The target is the methylated-DNA-[protein]-cysteine S-methyltransferase DNA binding domain-containing protein from Cellvibrionaceae.

Target sequence: MINSHPHSHKKSEPPTEPISKEEALYLALSKIPKGKVITYGDLATLAGRPGAARWAGTMLKRLPKDTTLPWHRVINSHGTLSLREYTHRIELQRARLQEEGILFKGDKIPLSIYRW

Starting nanobody binder, numbered sequentially: QVQLVESGGGLVQAGGSLRLSCAVSGRTIIIEYVGWFRQAPGKEREFVAGINWIDGSTYVADSAKGRFTISRDNAKNSVYLQMDSLKPEDTALYYCAAQRIKGRSGRYDPSYYDYWGQGTQVTVSS

Predicted complex (target, then binder):
Amino acid sequence: MINSHPHSHKKSEPPTEPISKEEALYLALSKIPKGKVITYGDLATLAGRPGAARWAGTMLKRLPKDTTLPWHRVINSHGTLSLREYTHRIELQRARLQEEGILFKGDKIPLSIYRW
Amino acid sequence: QVQLVESGGGLVQAGGSLRLSCAVSGRTIIIEYVGWFRQAPGKEREFVAGINWIDGSTYVADSAKGRFTISRDNAKNSVYLQMDSLKPEDTALYYCAAQRIKGRSGRYDPSYYDYWGQGTQVTVSS
């Protein structure tokens, strides 16, 4: 006598405030711990938009210069800082990551050690 | 749905001290900044001090530098404003306020703050 009624996994969810796509990305960004890094794809996934790495990169480029969000903890999937342009932000990014205890191997960050 | 409740106001003589508390509750994960503002009768609301909810850095208005200190107790989700060397011109209704995360620094501008407490009165007598 196996009696299988369909059971509902529906639960009353607590009310949540709507958050924008931009807020979701900023929240994901804010959670990256000191001394750890993620990729642009990881950031997009944490923000609820898997596959949207280009969008995540665009959002980071739009951050104001005086932001305290840890944009420096986001790197490409090869473990390197952005190589697209000769920007002085790359030097700043490297310095901040080194201050946080990340040990570079040449131009690469060992993702097996530092990826969050 | 973030709620802010201030406490600790009162009457104090010039030169005295008060400690204001702001209890932050609800969906606190969306908060980027918490700040204290004050409003004296007939004046506009002005920034006093604030704390970055993410990295803990603090900011104090020039009029309060050296006299006021802002801090946070992460375990209690509370923000404190320690006010020393109080002057009669510090008399005001003090508000705790919070910004949703926006990635920008609107810390000094009340229009950037999305959630406000009811205020606690501070009165400094000569």

All structures and binding effects here are computed predictions, not measurements.

## Round 1

What do lysine in place of Arg27, phenylalanine in place of Ile29 and tryptophan in place of Gly103 do to the binder's affinity?

They lower predicted affinity sharply, leaving no reliable pose. Originally, Arg27 contacts target Thr16, Glu17 and Ile19, Ile29 grazes target Leu27, and Gly103's backbone hydrogen-bonds to target Thr67. Tryptophan may crowd that bond, but the mutations cannot be judged separately.

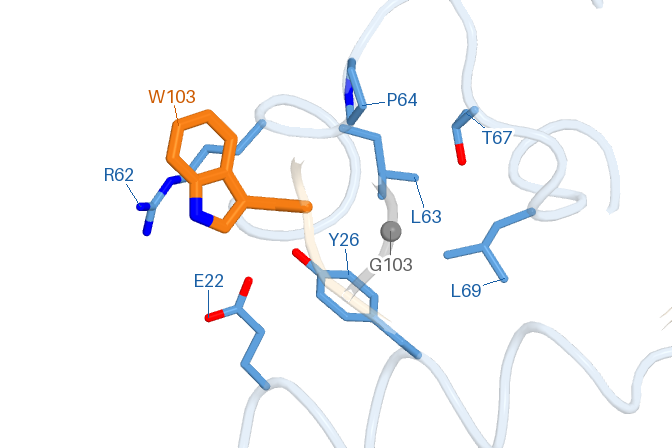
Tryptophan (orange) in place of Gly103 (gray), with target residues including Tyr26, Pro64 and Thr67 (blue). Throughout, dashed lines are the polar contacts of just the one model drawn; the text goes by what most predictions agree on, which may be fewer bonds.

## Round 2

Does asparagine in place of Asp55 hurt or help binding?

Neither, by prediction. Both side chains only brush target Thr68, suggesting that the negative charge matters little. The starting binder remains the best design so far.

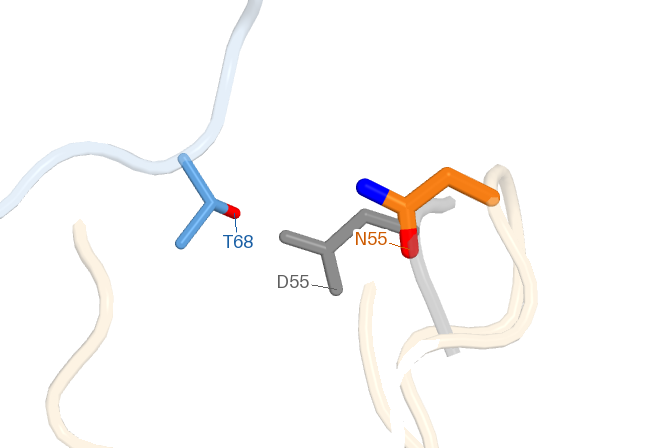
Asparagine in place of Asp55, with target Thr68.

## Round 3

Will a variant with histidine in place of Tyr33, leucine in place of Tyr59 and valine in place of Ile101 bind worse?

Yes, it is predicted to, and its placement is uncertain. Both tyrosines merely skim target Thr68, whereas Ile101 rests against the target's helical Glu23, Tyr26 and Leu27. The shorter valine may fill that space less well, though it is not tested alone.

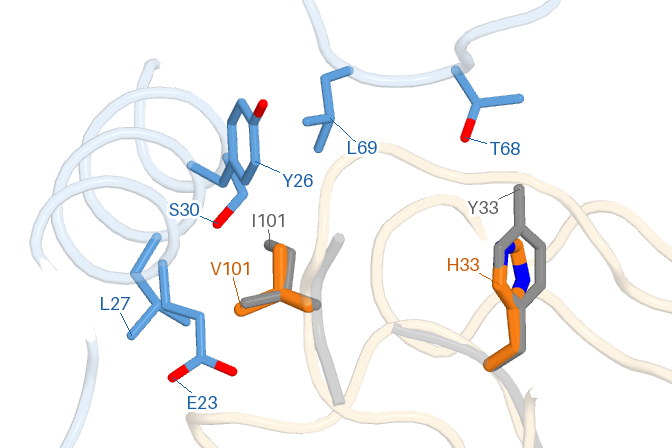
Valine in place of Ile101 and histidine in place of Tyr33, overlaid on the earlier pose, with target Tyr26, Leu27 and Thr68.

## Round 4

What happens to affinity with asparagine in place of Tyr33, tyrosine in place of Asn52 and phenylalanine in place of Arg104?

Computed affinity falls steeply, and no dependable complex emerges. The mutations may cost Asn52's hydrogen bond to target Thr68 and Arg104's packing against target Pro64.

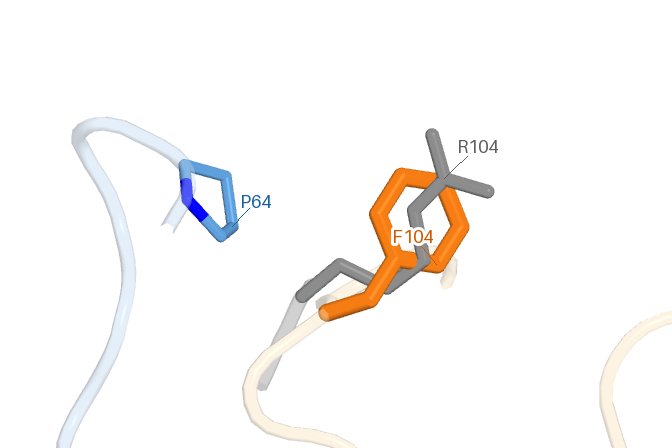
Phenylalanine in place of Arg104, with target Pro64.

## Round 5

Do arginine in place of Glu32, alanine in place of Gly103 and threonine in place of Ser105 hurt or help?

Neither: predicted binding holds steady, and none is kept. Arg32 hydrogen-bonds to target Thr68, which Glu32 only grazes. Ala103 keeps its backbone bond and adds packing against target Tyr26 and Pro64, while binder Arg104 gains a salt bridge to target Asp66.

Losses seem to offset these gains. Thr105 lacks serine's hydrogen bond to target Asp66, binder Asn52 loses its bond to target Thr68, and binder Arg100 loses its salt bridge to target Glu17.

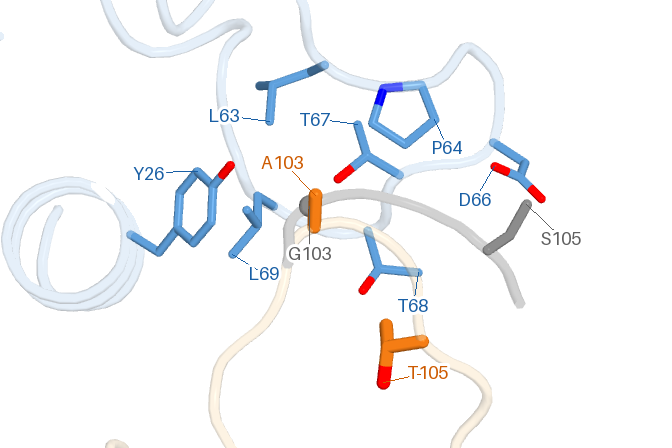
Alanine in place of Gly103 and threonine in place of Ser105, with target Tyr26, Pro64 and Asp66.

## Round 6

Is a variant with lysine in place of Asp55, glutamate in place of Ser105 and tryptophan in place of Tyr115 going to bind worse?

Yes, far worse in the prediction, with no trustworthy pose. Ser105 and Tyr115 normally hydrogen-bond to target Asp66 and Glu17, respectively. Both bonds are at risk, and Glu105 could repel the like-charged Asp66.

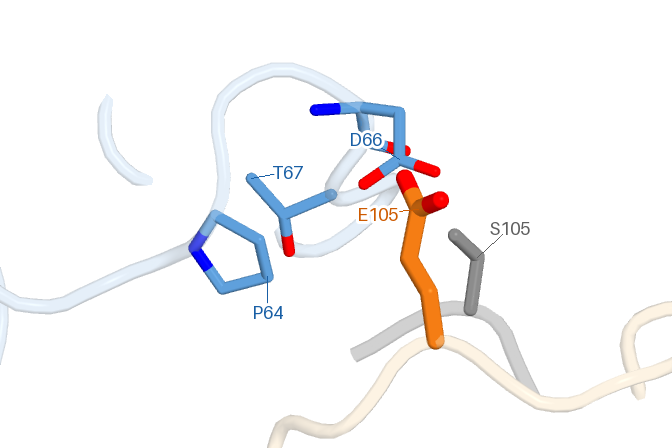
Glutamate in place of Ser105, overlaid on the earlier pose, with target Pro64, Asp66 and Thr67.

## Round 7

What does tyrosine in place of Arg100 do to affinity?

It greatly lowers modelled affinity and leaves the pose unresolved. Arg100 forms salt bridges with target Glu17 and Glu23 and hydrogen-bonds to the backbone of target Pro18. Neutral tyrosine cannot form salt bridges, which probably explains the drop.

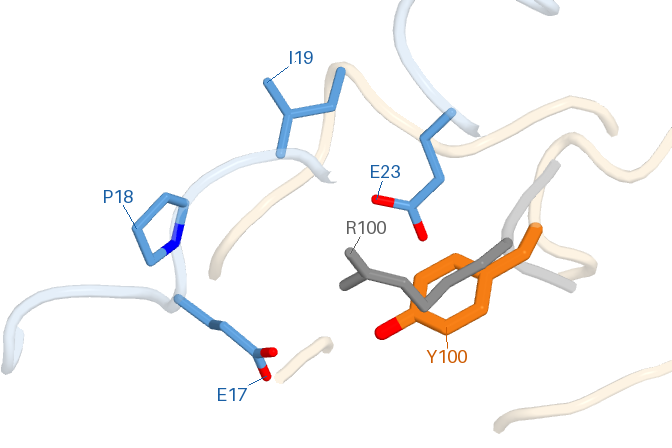
Tyrosine in place of Arg100, with target Glu17, Pro18 and Glu23.

## Round 8

Do tyrosine in place of Asn52, alanine in place of Asp55 and isoleucine in place of Gly103 hurt or help?

They hurt predicted binding badly, and the binder cannot be placed reliably. Added bulk may disrupt the hydrogen bonds from Asn52 to target Thr68 and from Gly103 to target Thr67.

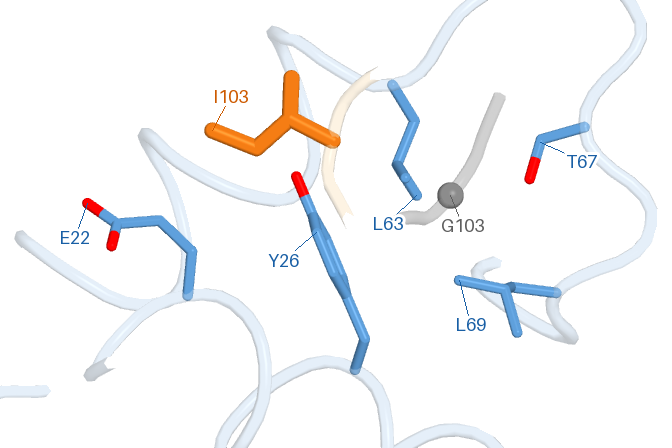
Isoleucine in place of Gly103, overlaid on the earlier pose, with target Tyr26, Leu63 and Thr67.

## Round 9

Will the variant with lysine in place of Arg100 bind worse?

Yes, weaker binding is expected, with an uncertain pose, though the loss is smaller than with tyrosine. Positive charge apparently helps, but lysine's single amine may not span target Glu17, Pro18 and Glu23 as arginine's broad guanidinium group does.

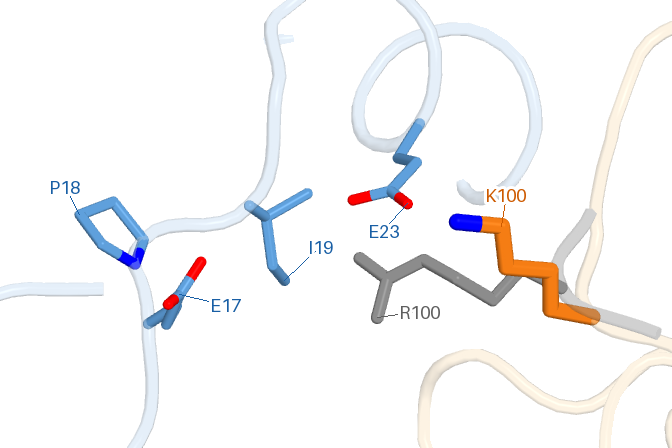
Lysine in place of Arg100, with target Glu17, Pro18 and Glu23.

## Round 10

How does phenylalanine in place of Gly103 affect affinity?

Predicted affinity plunges, and no convincing pose remains. Glycine brings its backbone close enough to bond with target Thr67. Alanine fits here in round 5, but an aromatic ring probably lacks room.

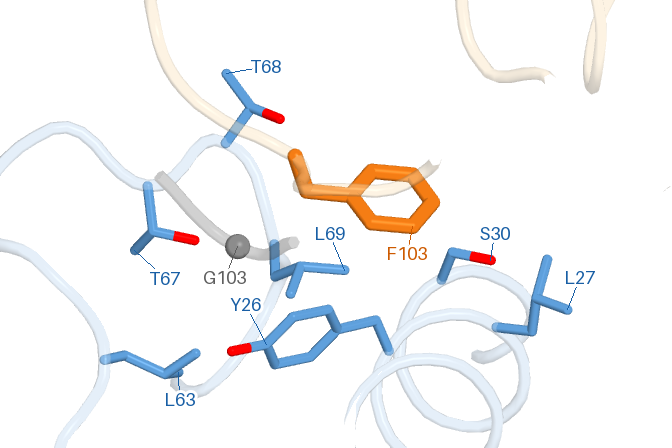
Phenylalanine in place of Gly103, with target Tyr26, Leu63 and Thr67.

## Round 11

Does valine in place of Tyr33 hurt or help?

Neither: computed binding is about equal, and the mutation is not kept. A faint contact with target Thr68 disappears, as does binder Ser105's hydrogen bond to target Asp66, so both seem dispensable.

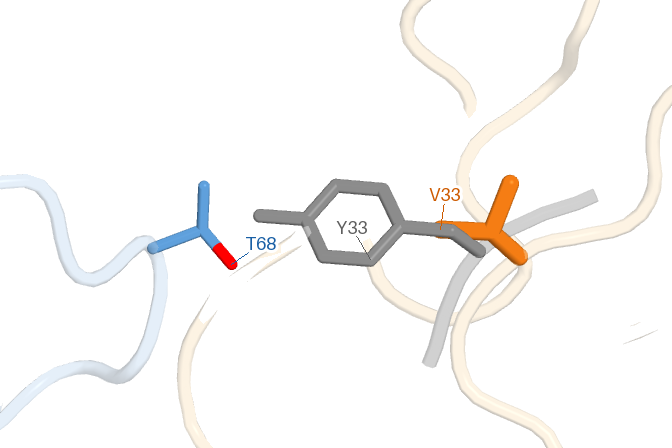
Valine in place of Tyr33, with target Thr68.

## Round 12

Is the variant with phenylalanine in place of Asn52 going to bind worse?

Yes, according to the prediction, which yields no clear pose. Asparagine's amide hydrogen-bonds to target Thr68. Phenylalanine is larger and cannot make that bond, and either difference could be responsible.

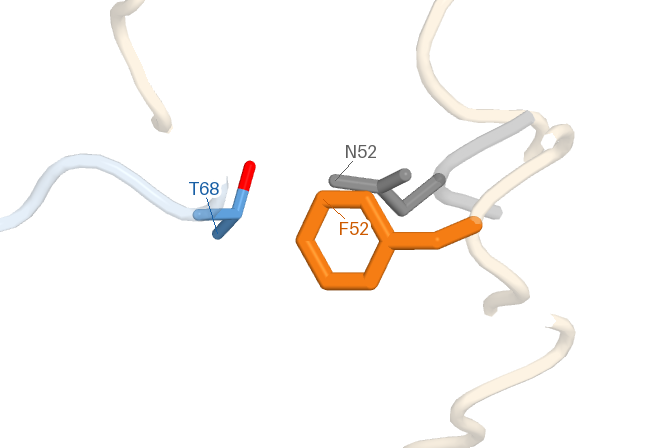
Phenylalanine in place of Asn52, with target Thr68.

## Round 13

What does serine in place of Arg27 do to affinity?

It raises predicted affinity, making this the best design so far. Arginine lies against target Thr16 and Ile19 and hydrogen-bonds to the backbone of target Glu17, whereas serine makes no consistent contact. The contacts do not explain the gain.

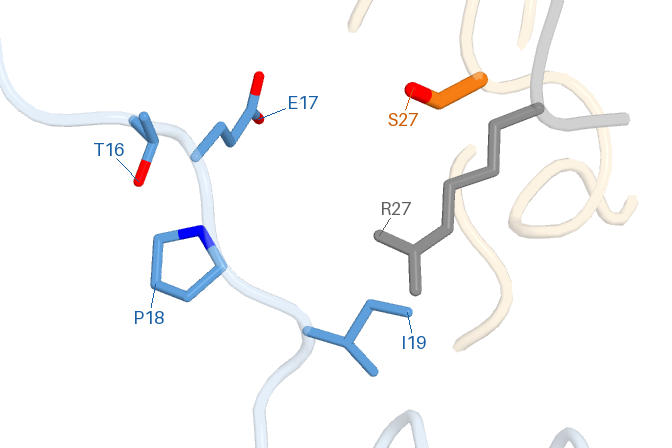
Serine in place of Arg27, with target Thr16, Glu17 and Ile19.

## Round 14

Do leucine in place of Ile54, serine in place of Asp55 and leucine in place of Tyr115 hurt or help?

They hurt modelled binding severely, leaving the pose in doubt. Ile54 sits against target Ser30, and Tyr115 both packs against and hydrogen-bonds to target Glu17. Losing tyrosine's hydroxyl is one plausible cause, and altered shape at position 54 is another.

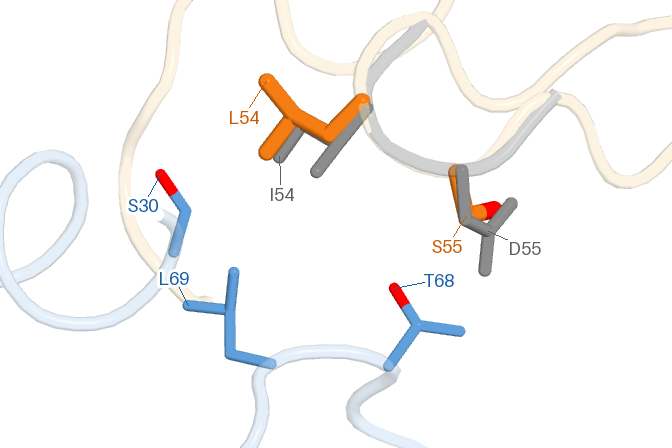
Leucine in place of Ile54 and serine in place of Asp55, overlaid on the earlier pose, with target Ser30 and Thr68.

## Round 15

Will the variant with phenylalanine in place of Ile29 bind worse?

No, it is predicted to bind better, and Phe29 joins Ser27 in the best design so far. Isoleucine hardly reaches target Leu27, but the ring packs against both Ile19 and Leu27, probably burying more hydrophobic surface. Binder Ile30 also gains contact with target Glu23. In round 1, the accompanying mutations may have masked this benefit.

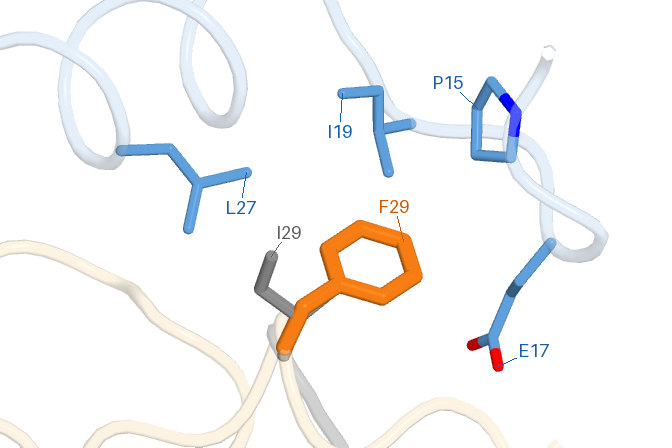
Phenylalanine in place of Ile29, with target Ile19 and Leu27.

## Round 16

What does valine in place of Phe29 do to affinity?

It lowers expected affinity, so Phe29 stays. Valine loses target Ile19 and only grazes Leu27, and binder Ile30 no longer packs against target Glu23. Like isoleucine, valine seems too short for this patch.

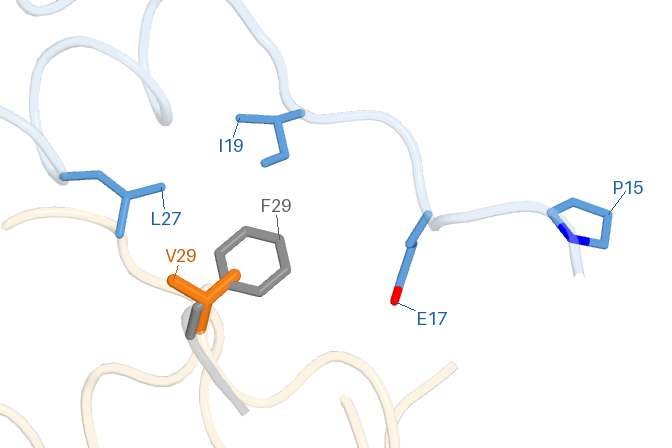
Valine in place of Phe29, with target Ile19 and Leu27.

## Round 17

Do valine in place of Tyr33, phenylalanine in place of Trp53 and glycine in place of Arg104 hurt or help?

They help predicted binding, and all are kept. Val33 gives up a hydrogen bond that Tyr33 by now makes to target Thr68. Position 53 has no stable contact before or after, and Gly104 only brushes target Pro64, where arginine packs.

Elsewhere, binder Ile30 gains packing against target Leu27, and binder Asp55 against target Thr68. Target Asp66 loses its hydrogen bond with binder Ser105, but its backbone gains one with binder Arg107. Flexible glycine may let the loop resettle, though no single mutation can take the credit.

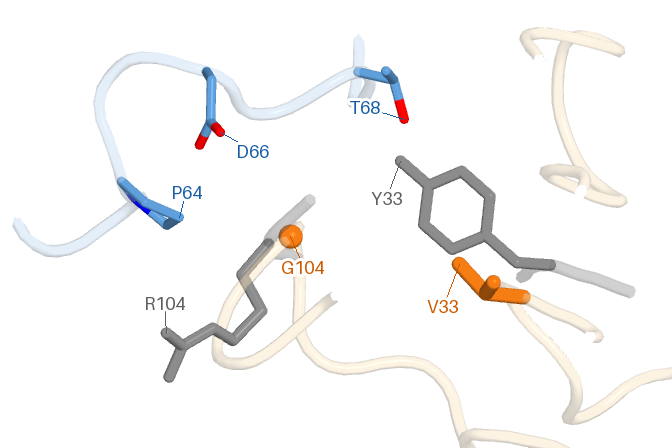
Glycine in place of Arg104 and valine in place of Tyr33, with target Pro64, Asp66 and Thr68.

## What this target wants

The best design overall comes from round 17 and carries Ser27, Phe29, Val33, Phe53 and Gly104. It is predicted to bind far better than the start, with a confidently modelled interface.

Final sequence: QVQLVESGGGLVQAGGSLRLSCAVSGSTFIIEVVGWFRQAPGKEREFVAGINFIDGSTYVADSAKGRFTISRDNAKNSVYLQMDSLKPEDTALYYCAAQRIKGGSGRYDPSYYDYWGQGTQVTVSS

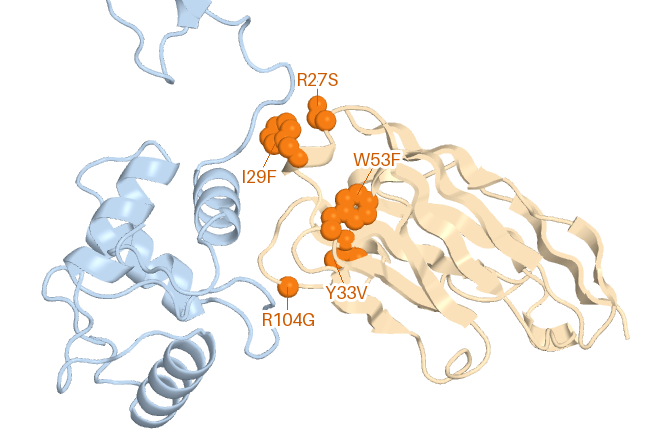
The final complex, with the target pale blue, the binder pale orange and mutated side chains as orange spheres.

The predictions favor arginine at binder position 100, bridging target Glu17 and Glu23. They also favor hydrophobic packing around target Ile19, Tyr26 and Leu27, supplied by an aromatic ring at 29 and isoleucines at 30 and 101. Against the target loop, they favor a tiny residue at 103 for Thr67 and a compact hydrogen-bonding one at 52 for Thr68. Binder Ile54, Arg107 and Tyr115 engage target Ser30, Asp66 and Glu17, respectively, though none is tested alone.

The predictions argue against replacing Arg100, adding bulk at 103, putting an aromatic ring at 52 or shrinking Phe29. At 27 they prefer serine, which rests against target Glu17 in the final model, despite arginine's more extensive contacts.